Reading an antibody interface with glycine cleavage system protein H

The starting design is an antibody Fv that sits against glycine cleavage system protein H from Enterobacterales. No laboratory measurements are involved: every structure and outcome here is a computed prediction.

Target sequence: MKTKVMKFTPYFEWVNHYYQAQYRVGITEFAQQTLGEIVYLELPQPGSLVKKDEPCGFVESRKSVVDILAPLSGVIVAENRSLIMNPKQINQSPYEEGWLFTIETDDTQQWNSLLESEPHLENGRGIQND

Starting design: VH: EVQLVESGGGLVKPGGSLRLSCAASGYSIDDYSTHWVRQAPGKGLEWIGYIDAEYDSDHYNEKFKTRFTISVDKAKNSAYLQMNSLRAEDTAVYYCTRLKGTRSGFDYWGQGTLVTVSS VL: DIQMTQSPSSLSASVGDRVTITCRASEDINTKLAWYQQKPGKVPKLLIYDASSLKTGVPSRFSGTGSGTDYTLTISSLQPEDVATYFCQQNLTPPPTFGQGTKLEIK

The predicted pose of the binder on its target:
């Protein structure tokens, strides 16, 4: 009962239930390892609307820029402001201090449709039987 | 009709334990988060914590986290507040209440049960 | 925790008066605010949720407004049955927290 439930997108994002109808979002250990050192990001602003599977922000490493896709449709409640001063938190602690933002939604169907386990990655290949 | 009924309050000595019950009727406890709130005599309201059977999640006010535990029995459509290591300052009326979705307010409250912690 | 500060702590008004009670949050709560009425010896009763939404069955003389950190409960024409203590409460960030209350009396 006390164990925090975590679900996933095919885009290497994690989602957990935080409080009431609020869900926290971040990128997985695989995603941060693949990107390397993160140096900049832009997160959706509190109060804005996001739509599932659409870009709502981005993460920039030394090598590339990758969109963050909203895992759920809803309203942004909070963003992790500490990442602005220290984006390396995403590399150091992707599942804890490296959380990105919180979405509020009462659409439990979208939550129920998220992947129950992290997409399986074998030797750095993609997901779902590459 | 939606109704919540608290029970199990009474007089207990400091250091003692007490279990409060919240019986829900007119709705399924699986569809709402169940919250406990207390009010010391002549004082304001203080949130204790909640349990949500749908998400298998709970959250506690840090003040109570080590002494108080909330649980749910879906078969009885009931929630419980286990209080341990009680202190005089825990004397209060204890309410259960509910919340669903994104709304900010608790729409139905039980009548409350009085807990008195005294030597 | 988000602190909720109500003003005034108490007030007296005459029947028919417009009464205004304010609530200030220590942080932006994005309209996740509720107002409650508690009459002596009774349980709290939800009046307004989400800052401005009136609960079904609550008289229309009650209204709520506000955004960000500043919120207001208004009683447009005070009635004798409105004697109570009024609480605001935020529910954006856990733990949900309540204002200290405003005791309303009739002159």
């Amino acid at each position: 009962m006390k164990t925090k439930v975590m679900k996933f997108t095919p885009y290497f994002e994690w989602v957990n239930h935080y409080y009431q109808a609020q869900y926290r979002v971040g990128i997985t250990e695989f995603a941060q390892q693949t990107l390397g050192e993160i140096v900049y990001l832009e997160l959706p602003q509190p109060g804005s609307l996001v739509k599932k599977d659409e870009p709502c922000g981005f993460v920039e490493s030394r090598k590339s820029v990758v969109d963050i896709l909203a895992p759920l449709s809803g309203v942004i409640v909070a963003e992790n402001r500490s990442l602005i001063m220290n984006p390396k938190q995403i590399n150091q602690s992707p599942y804890e201090e490296g959380w990105l933002f919180t979405i509020e939604t009462d659409d439990t169907q979208q939550w129920n449709s998220l992947l129950e386990s992290e997409p399986h990655l074998e030797n750095g290949r993609g997901i779902q039987n590459d | 009709e939606v109704q919540l009924v608290e029970s199990g309050g009474g007089l207990v000595k400091p250091g003692g334990s007490l279990r409060l019950s919240c019986a829900a009727s007119g709705y399924s406890i699986d569809d709402y988060s169940t919250h406990w709130v207390r009010q010391a005599p002549g004082k304001g309201l203080e949130w204790i914590g909640y349990i949500d059977a749908e998400y298998d999640s709970d959250h506690y006010n840090e003040k109570f986290k080590t002494r108080f535990t909330i649980s749910v029995d879906k078969a009885k459509n009931s929630a419980y507040l286990q209080m341990n290591s009680l202190r005089a300052e825990d004397t209060a009326v204890y309410y259960c209440t509910r919340l669903k979705g994104t709304r900010s307010g608790f729409d139905y409250w039980g009548q409350g049960t009085l807990v008195t912690v005294s030597s | 925790d988000i602190q909720m500060t109500q003003s005034p702590s108490s007030l007296s008004a005459s029947v028919g008066d417009r009464v205004t009670i304010t609530c200030r949050a220590s942080e932006d709560i994005n309209t996740k605010l509720a107002w409650y009425q508690q009459k002596p010896g009774k349980v709290p009763k939800l009046l307004i949720y989400d800052a401005s939404s009136l609960k079904t069955g609550v008289p229309s003389r009650f209204s709520g407004t506000g955004s960000g950190t500043d919120y207001t409960l208004t009683i447009s024409s005070l009635q004798p049955e409105d004697v109570a203590t009024y609480f605001c409460q935020q529910n954006l960030t856990p733990p949900p927290t309540f204002g200290q209350g405003t005791k309303l009396e009739i002159k």

Numbering runs sequentially along each chain rather than following an antibody scheme. Binder residues are marked VH or VL.

The Fv gathers around target H17 to Y23, where a strand turns through a loop at Q20 and A21 into another strand. Target Y19 lies against VH W47, Y50 and H59 and VL P94 and P96, and hydrogen-bonds to VL N91. Target Q20 hydrogen-bonds to VH S33 and H35. VH Y55 meets target H17, Y23 and W111, while VL K32 forms a salt bridge with target E104.

Trial 1. VH L99, in CDR-H3, rests against target Q20. Does predicted binding survive VH L99G intact?

Result: Yes, and it improves. Glycine makes no steady contact itself, but the VH G101 backbone now hydrogen-bonds to target Q20, VH H35 meets target Y19, and VH D52 meets target H17. VH S33 and H35 lose their bonds to Q20, and VH H59 loses contact with Y19. Removing a bulky, nonpolar side chain may let the loop settle closer around the polar glutamine. This design becomes the current lead.

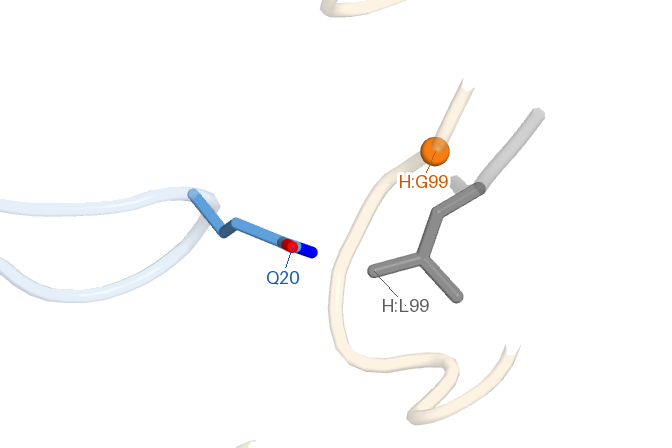
VH L99G beside target Q20, with the old side chain gray, the new one orange and target residues blue. The close-ups each come from a single predicted structure, whose polar contacts are dashed; the text follows the consensus of the predictions, so the two can differ.

Trial 2. VL N30, in CDR-L1, has no steady contact with the target. Is there any binding benefit from VL N30M?

Result: Yes, a predicted benefit. Methionine reaches target P46 and V77. Its long, flexible, nonpolar side chain probably covers a hydrophobic patch that asparagine leaves unused. The edit joins the current lead.

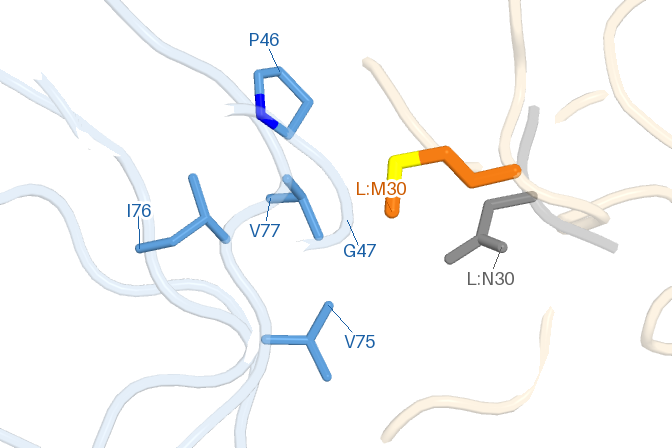
VL N30M with target P46, G47, V75, I76 and V77.

Trial 3. In CDR-H2, VH S57 hydrogen-bonds to target H17, and VH D58 grazes target K2 and K4. Neither VH G99 nor VL K55, in CDR-L2, makes steady contact. With VH S57T/D58E/G99S and VL K55Q, would the binder hold the target more firmly?

Result: Yes, more firmly in the model. VH T57 keeps the bond to target H17 and also nestles against it, and VH S99 hydrogen-bonds to target Q20. VH E58 only brushes target K2, and VL Q55 has no steady contact. VH H59 regains target Y19, while VH W47 loses it and VH Y50 no longer leans on Q20. The small hydroxyl side chains are plausible contributors, but no edit can be credited alone. All four enter the current lead.

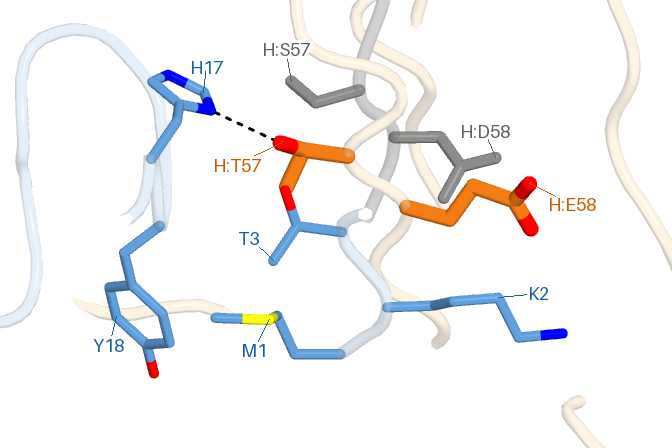
VH S57T/D58E with target M1, K2, T3, H17 and Y18.

Trial 4. VH H59, in CDR-H2, lies against target Y18 and Y19 and hydrogen-bonds to the Y18 backbone. After VH H59G, does the binder attach better?

Result: No, predicted attachment is about as before. Glycine only skims target M1. VH Y50 trades its bond to the target Q20 backbone for one to the Y18 backbone and touches M1, while VH D56 bonds backbone to backbone with target K4. These neighbors may make up for the missing ring. The current lead stays.

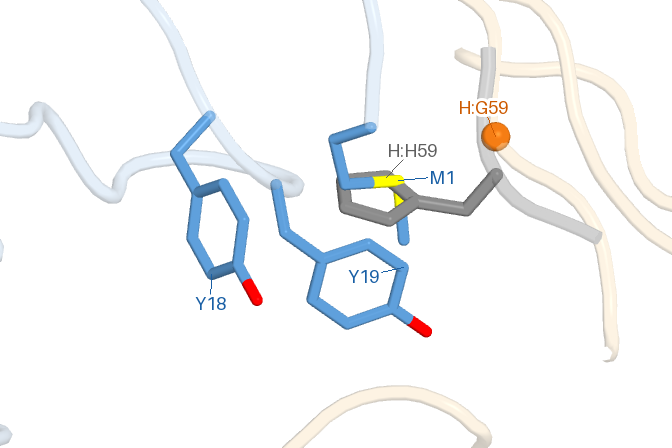
VH H59G with target M1, Y18 and Y19.

Trial 5. VH Y50, in CDR-H2, contacts target Y19 and bonds to the Q20 backbone. VH T57 bonds to target H17, VH E58 grazes target K2, and VH S99 bonds to target Q20. Does binding come through VH Y50V/T57L/E58S/S99G intact?

Result: No, it is predicted to weaken greatly, and the binder shifts position. VH V50 still touches target Y19, VH L57 meets target H17 and Y18, and VH S58 grazes K2, but the hydrogen bonds from VH 50, 57 and 99 are gone. VH Y55 loses its bond to target Y23, and VH H35 and D52 lose their contacts, though VH T102 gains a bond to target E104. Removing several hydroxyls together probably unsettles the fit, with no single edit identifiable as the cause. The set is dropped.

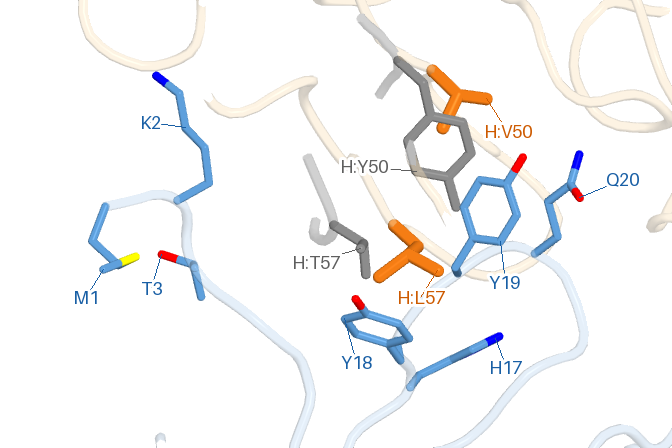
VH Y50V/T57L with target M1 to T3 and H17 to Q20.

Trial 6. VH T57 both touches and hydrogen-bonds to target H17. Does VH T57I bring any binding benefit?

Result: None. It is a predicted liability. Isoleucine still touches H17 but cannot hydrogen-bond through its side chain. Also lost are the contacts of VH H35 with target Y19 and VH D52 with target H17, and the bond from VH Y55 to target Y23. Both residues branch close to the backbone, so the hydroxyl likely matters, although extra bulk could contribute. Threonine stays.

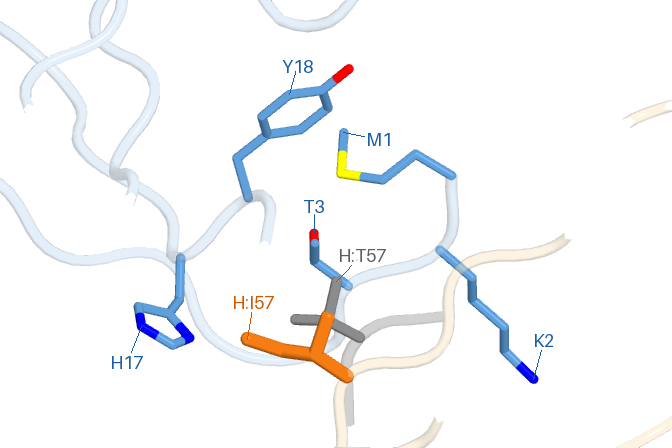
VH T57I with target M1, K2, T3, H17 and Y18.

Trial 7. VH F106, in CDR-H3, makes only glancing contact with target Q20. Would VH F106L give a firmer hold?

Result: No, the modelled hold is about as firm as before. Leucine has no steady target contact, VH H35 loses target Y19, and VH S99 loses its bond to Q20. The contacts do not explain why these losses cost so little. The current lead is unchanged.

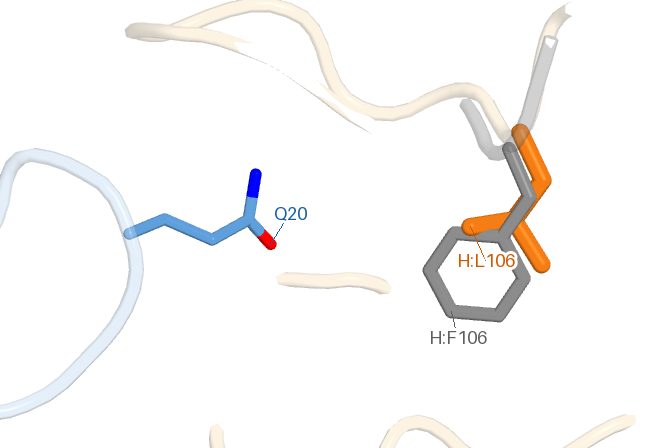
VH F106L beside target Q20.

Trial 8. VH R103, in CDR-H3, hydrogen-bonds to target Q20 through its backbone. Does the binder attach better after VH R103H?

Result: No, about as before, by prediction. Histidine only brushes Q20, and VL M30 slips off target V77. The arginine side chain has no evident target partner, which may be why replacing it matters little. The edit is not kept.

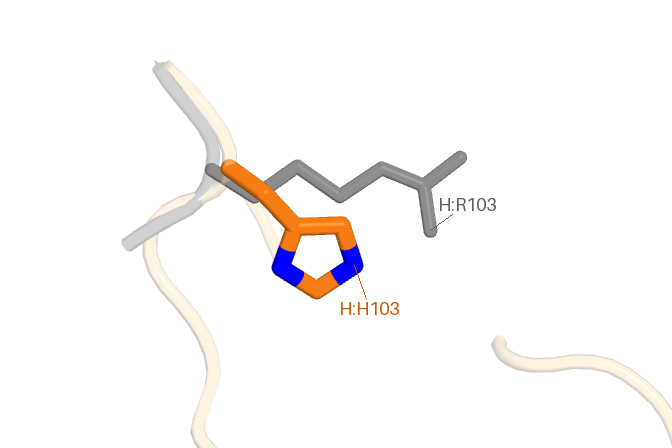
VH R103H, with no target residue close enough to be drawn.

Trial 9. VH Y50 engages target Y19 and the Q20 backbone, VH D52 touches target H17, and VH D56 skims target K2 to K4. VL L92, in CDR-L3, rests on target V77 and bonds through its backbone to target Q22. Does binding survive VH Y50Q/D52V/D56Y with VL L92Y?

Result: No, predicted binding is far weaker. The model cannot place the binder reliably, so no new contacts can be described. Altering CDR-H2 and CDR-L3 together may disturb both sides of the site, but the blame cannot be divided. None of the edits is kept.

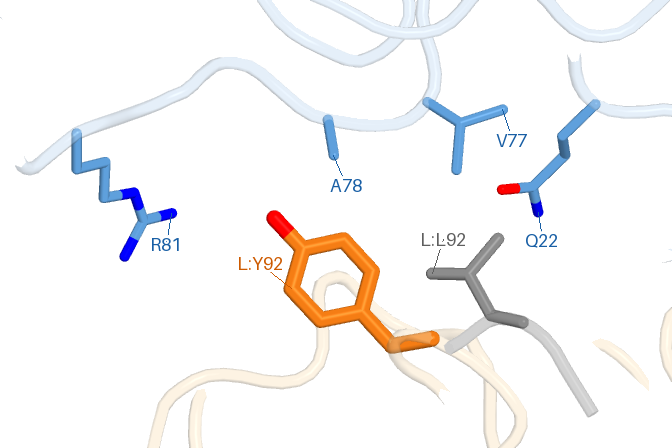
VL L92Y with target Q22, V77, A78 and R81.

Trial 10. VL N91, in CDR-L3, hydrogen-bonds to target Y19 and Q20 and sits snugly against Y19. Any binding benefit from VL N91L?

Result: None. The prediction makes it a liability. Leucine only grazes those residues, and both VH H35 and VL P96 lose contact with Y19. Although similar in size to asparagine, leucine lacks the amide that appears to organize this polar center. Asparagine stays.

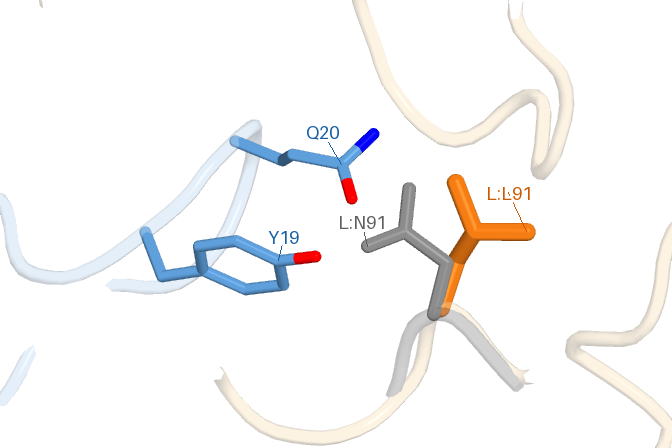
VL N91L with target Y19 and Q20.

Trial 11. VL L92 covers target V77 with its side chain and bonds to target Q22 with its backbone. With VL L92G, would the binder hold on more firmly?

Result: No, less firmly in the model. The backbone bond persists, but the V77 contact vanishes and VL N91 no longer sits against target Y19. Leucine probably supplies useful hydrophobic cover, and glycine may also loosen the loop. The current lead keeps leucine.

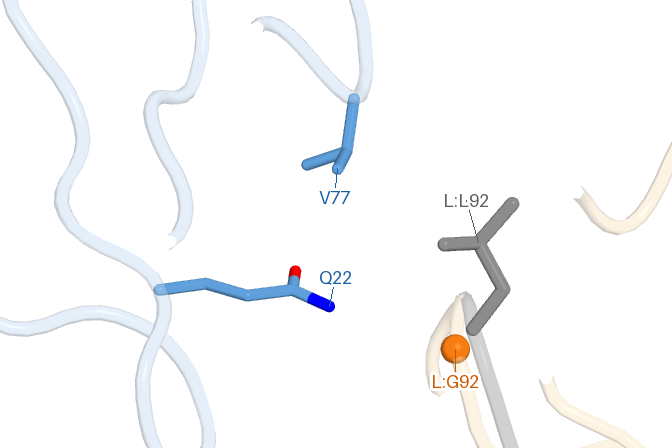
VL L92G with target Q22 and V77.

Trial 12. The backbone of VH G101, in CDR-H3, hydrogen-bonds to target Q20. Is attachment better after VH G101L?

Result: No, computed attachment is about the same. Leucine leans on Q20, and its backbone bonds to that of target A21. VH S33 gains a bond to Q20, VH D56 a salt bridge with target K4, and VH T57 a bond to target T3, while VH T102 loses target E104. There seems to be room for a side chain, but the added contacts bring no clear gain. Glycine stays.

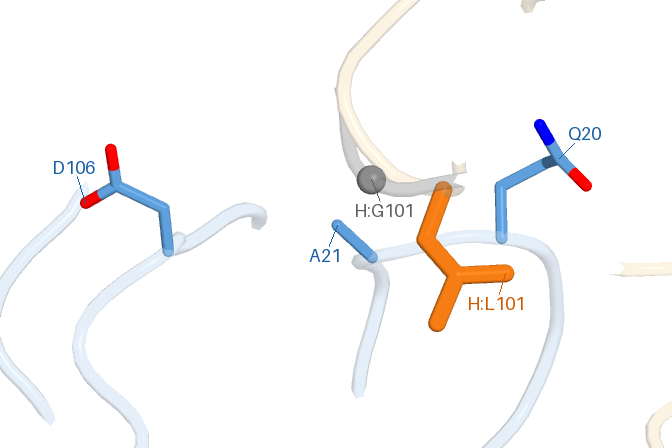
VH G101L with target Q20, A21 and D106.

Trial 13. VH D52, in CDR-H2, lies against target H17. Does VH D52M leave binding intact?

Result: No, predicted binding weakens. Methionine touches both target H17 and Q20, and VH S33 gains a bond to Q20, so the contacts alone do not explain the decline. A short, charged side chain may suit these polar neighbors better than a long, nonpolar one. Aspartate stays.

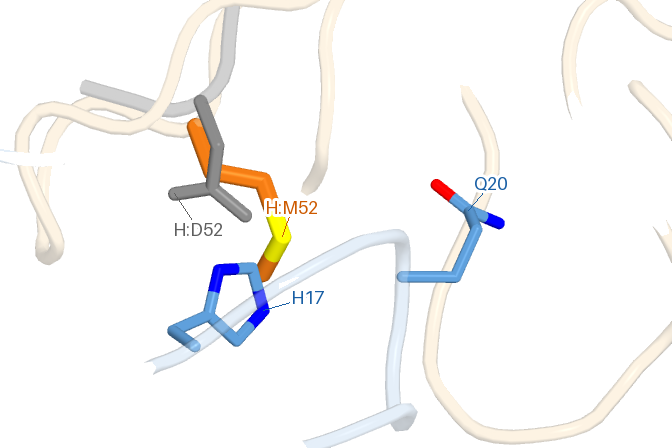
VH D52M with target H17 and Q20.

Trial 14. VH T102, in CDR-H3, touches the acidic target residues E104 and D106. Is there a binding benefit from VH T102R?

Result: No benefit and no harm are predicted. Arginine keeps both contacts and forms a salt bridge with D106. VH T57 now touches and bonds to target T3, but VH S99 loses its bond to target Q20. That loss, or the cost of stripping water from charged groups, may offset the gains. The current lead stays.

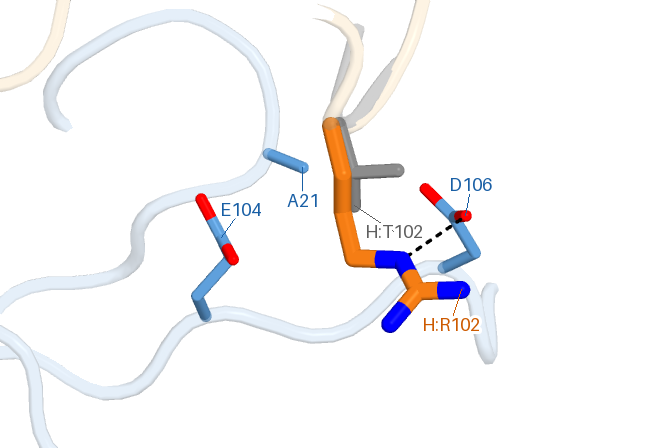
VH T102R with target A21, E104 and D106.

Trial 15. VH H35, in CDR-H1, and VH Y50 both contact target Y19, and Y50 also bonds to the Q20 backbone. VH D56 skims target K2 to K4, and VL M30 rests on target V77. Would VH H35W/Y50N/D56S with VL M30Y give a firmer hold?

Result: No, the predicted hold is far less firm. VH W35 touches target Y19 and Q20, but VH N50 only grazes Y19 and loses the backbone bond, and VL P96 loses Y19 too. VH S56 meets target K2, and VL Y30 meets target P46 instead of V77. Reshaping the pocket around Y19 is a plausible cause, though no edit is isolated. The set is dropped.

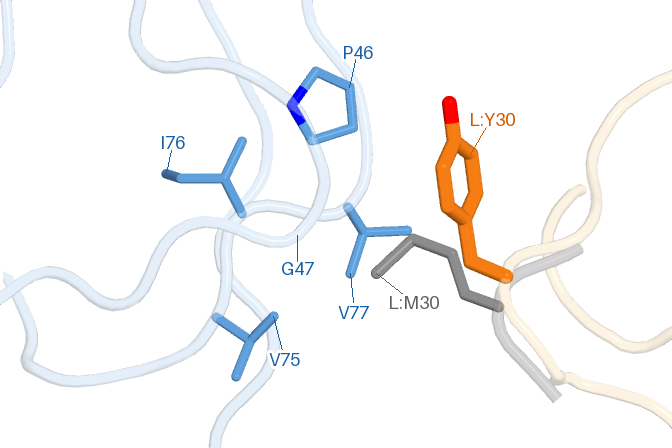
VL M30Y with target P46, G47, V75, I76 and V77.

The best design overall is the one from trial 3, carrying VH S57T/D58E/L99S and VL N30M/K55Q. It is predicted to bind far better than the start, with a confidently modelled interface.

Final design: VH: EVQLVESGGGLVKPGGSLRLSCAASGYSIDDYSTHWVRQAPGKGLEWIGYIDAEYDTEHYNEKFKTRFTISVDKAKNSAYLQMNSLRAEDTAVYYCTRSKGTRSGFDYWGQGTLVTVSS VL: DIQMTQSPSSLSASVGDRVTITCRASEDIMTKLAWYQQKPGKVPKLLIYDASSLQTGVPSRFSGTGSGTDYTLTISSLQPEDVATYFCQQNLTPPPTFGQGTKLEIK

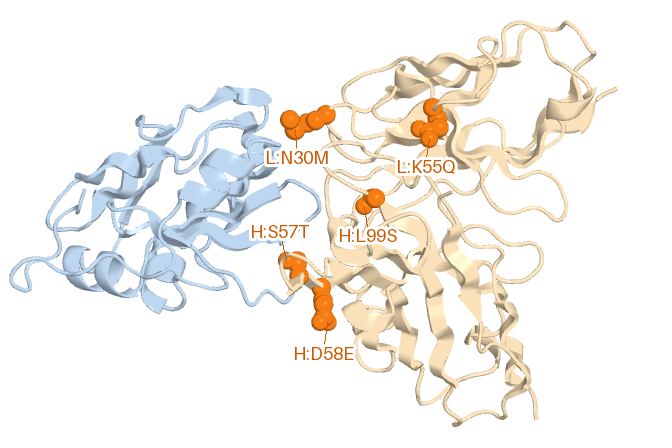
The whole final complex, with the target pale blue, the binder pale orange and side chains that differ from the start as orange spheres.

The predictions favor a binder that encloses target Y19 and offers hydrogen bonds to target Q20. That means an amide at VL 91 and a small residue at VH 99, with VH H35 and Y50 and VL P94 and P96 lining the pocket. Every design that replaces VH Y50 fares far worse, though always with other edits present. Beside target H17, the predictions favor a small hydroxyl residue at VH 57 and aspartate at VH 52, with the untested VH Y55 reaching target Y23 and W111. Target V77 suits nonpolar side chains, methionine at VL 30 and leucine at VL 92.

VH 59, 101, 102, 103 and 106 tolerate the single edits tried without a clear gain. The changes to avoid, by these predictions, are nonpolar replacements at VH 52, VH 57 and VL 91, and removal of the VL 92 side chain. Hydrophobic cover appears to help at the V77 patch, while the center of the site favors keeping its polar partners.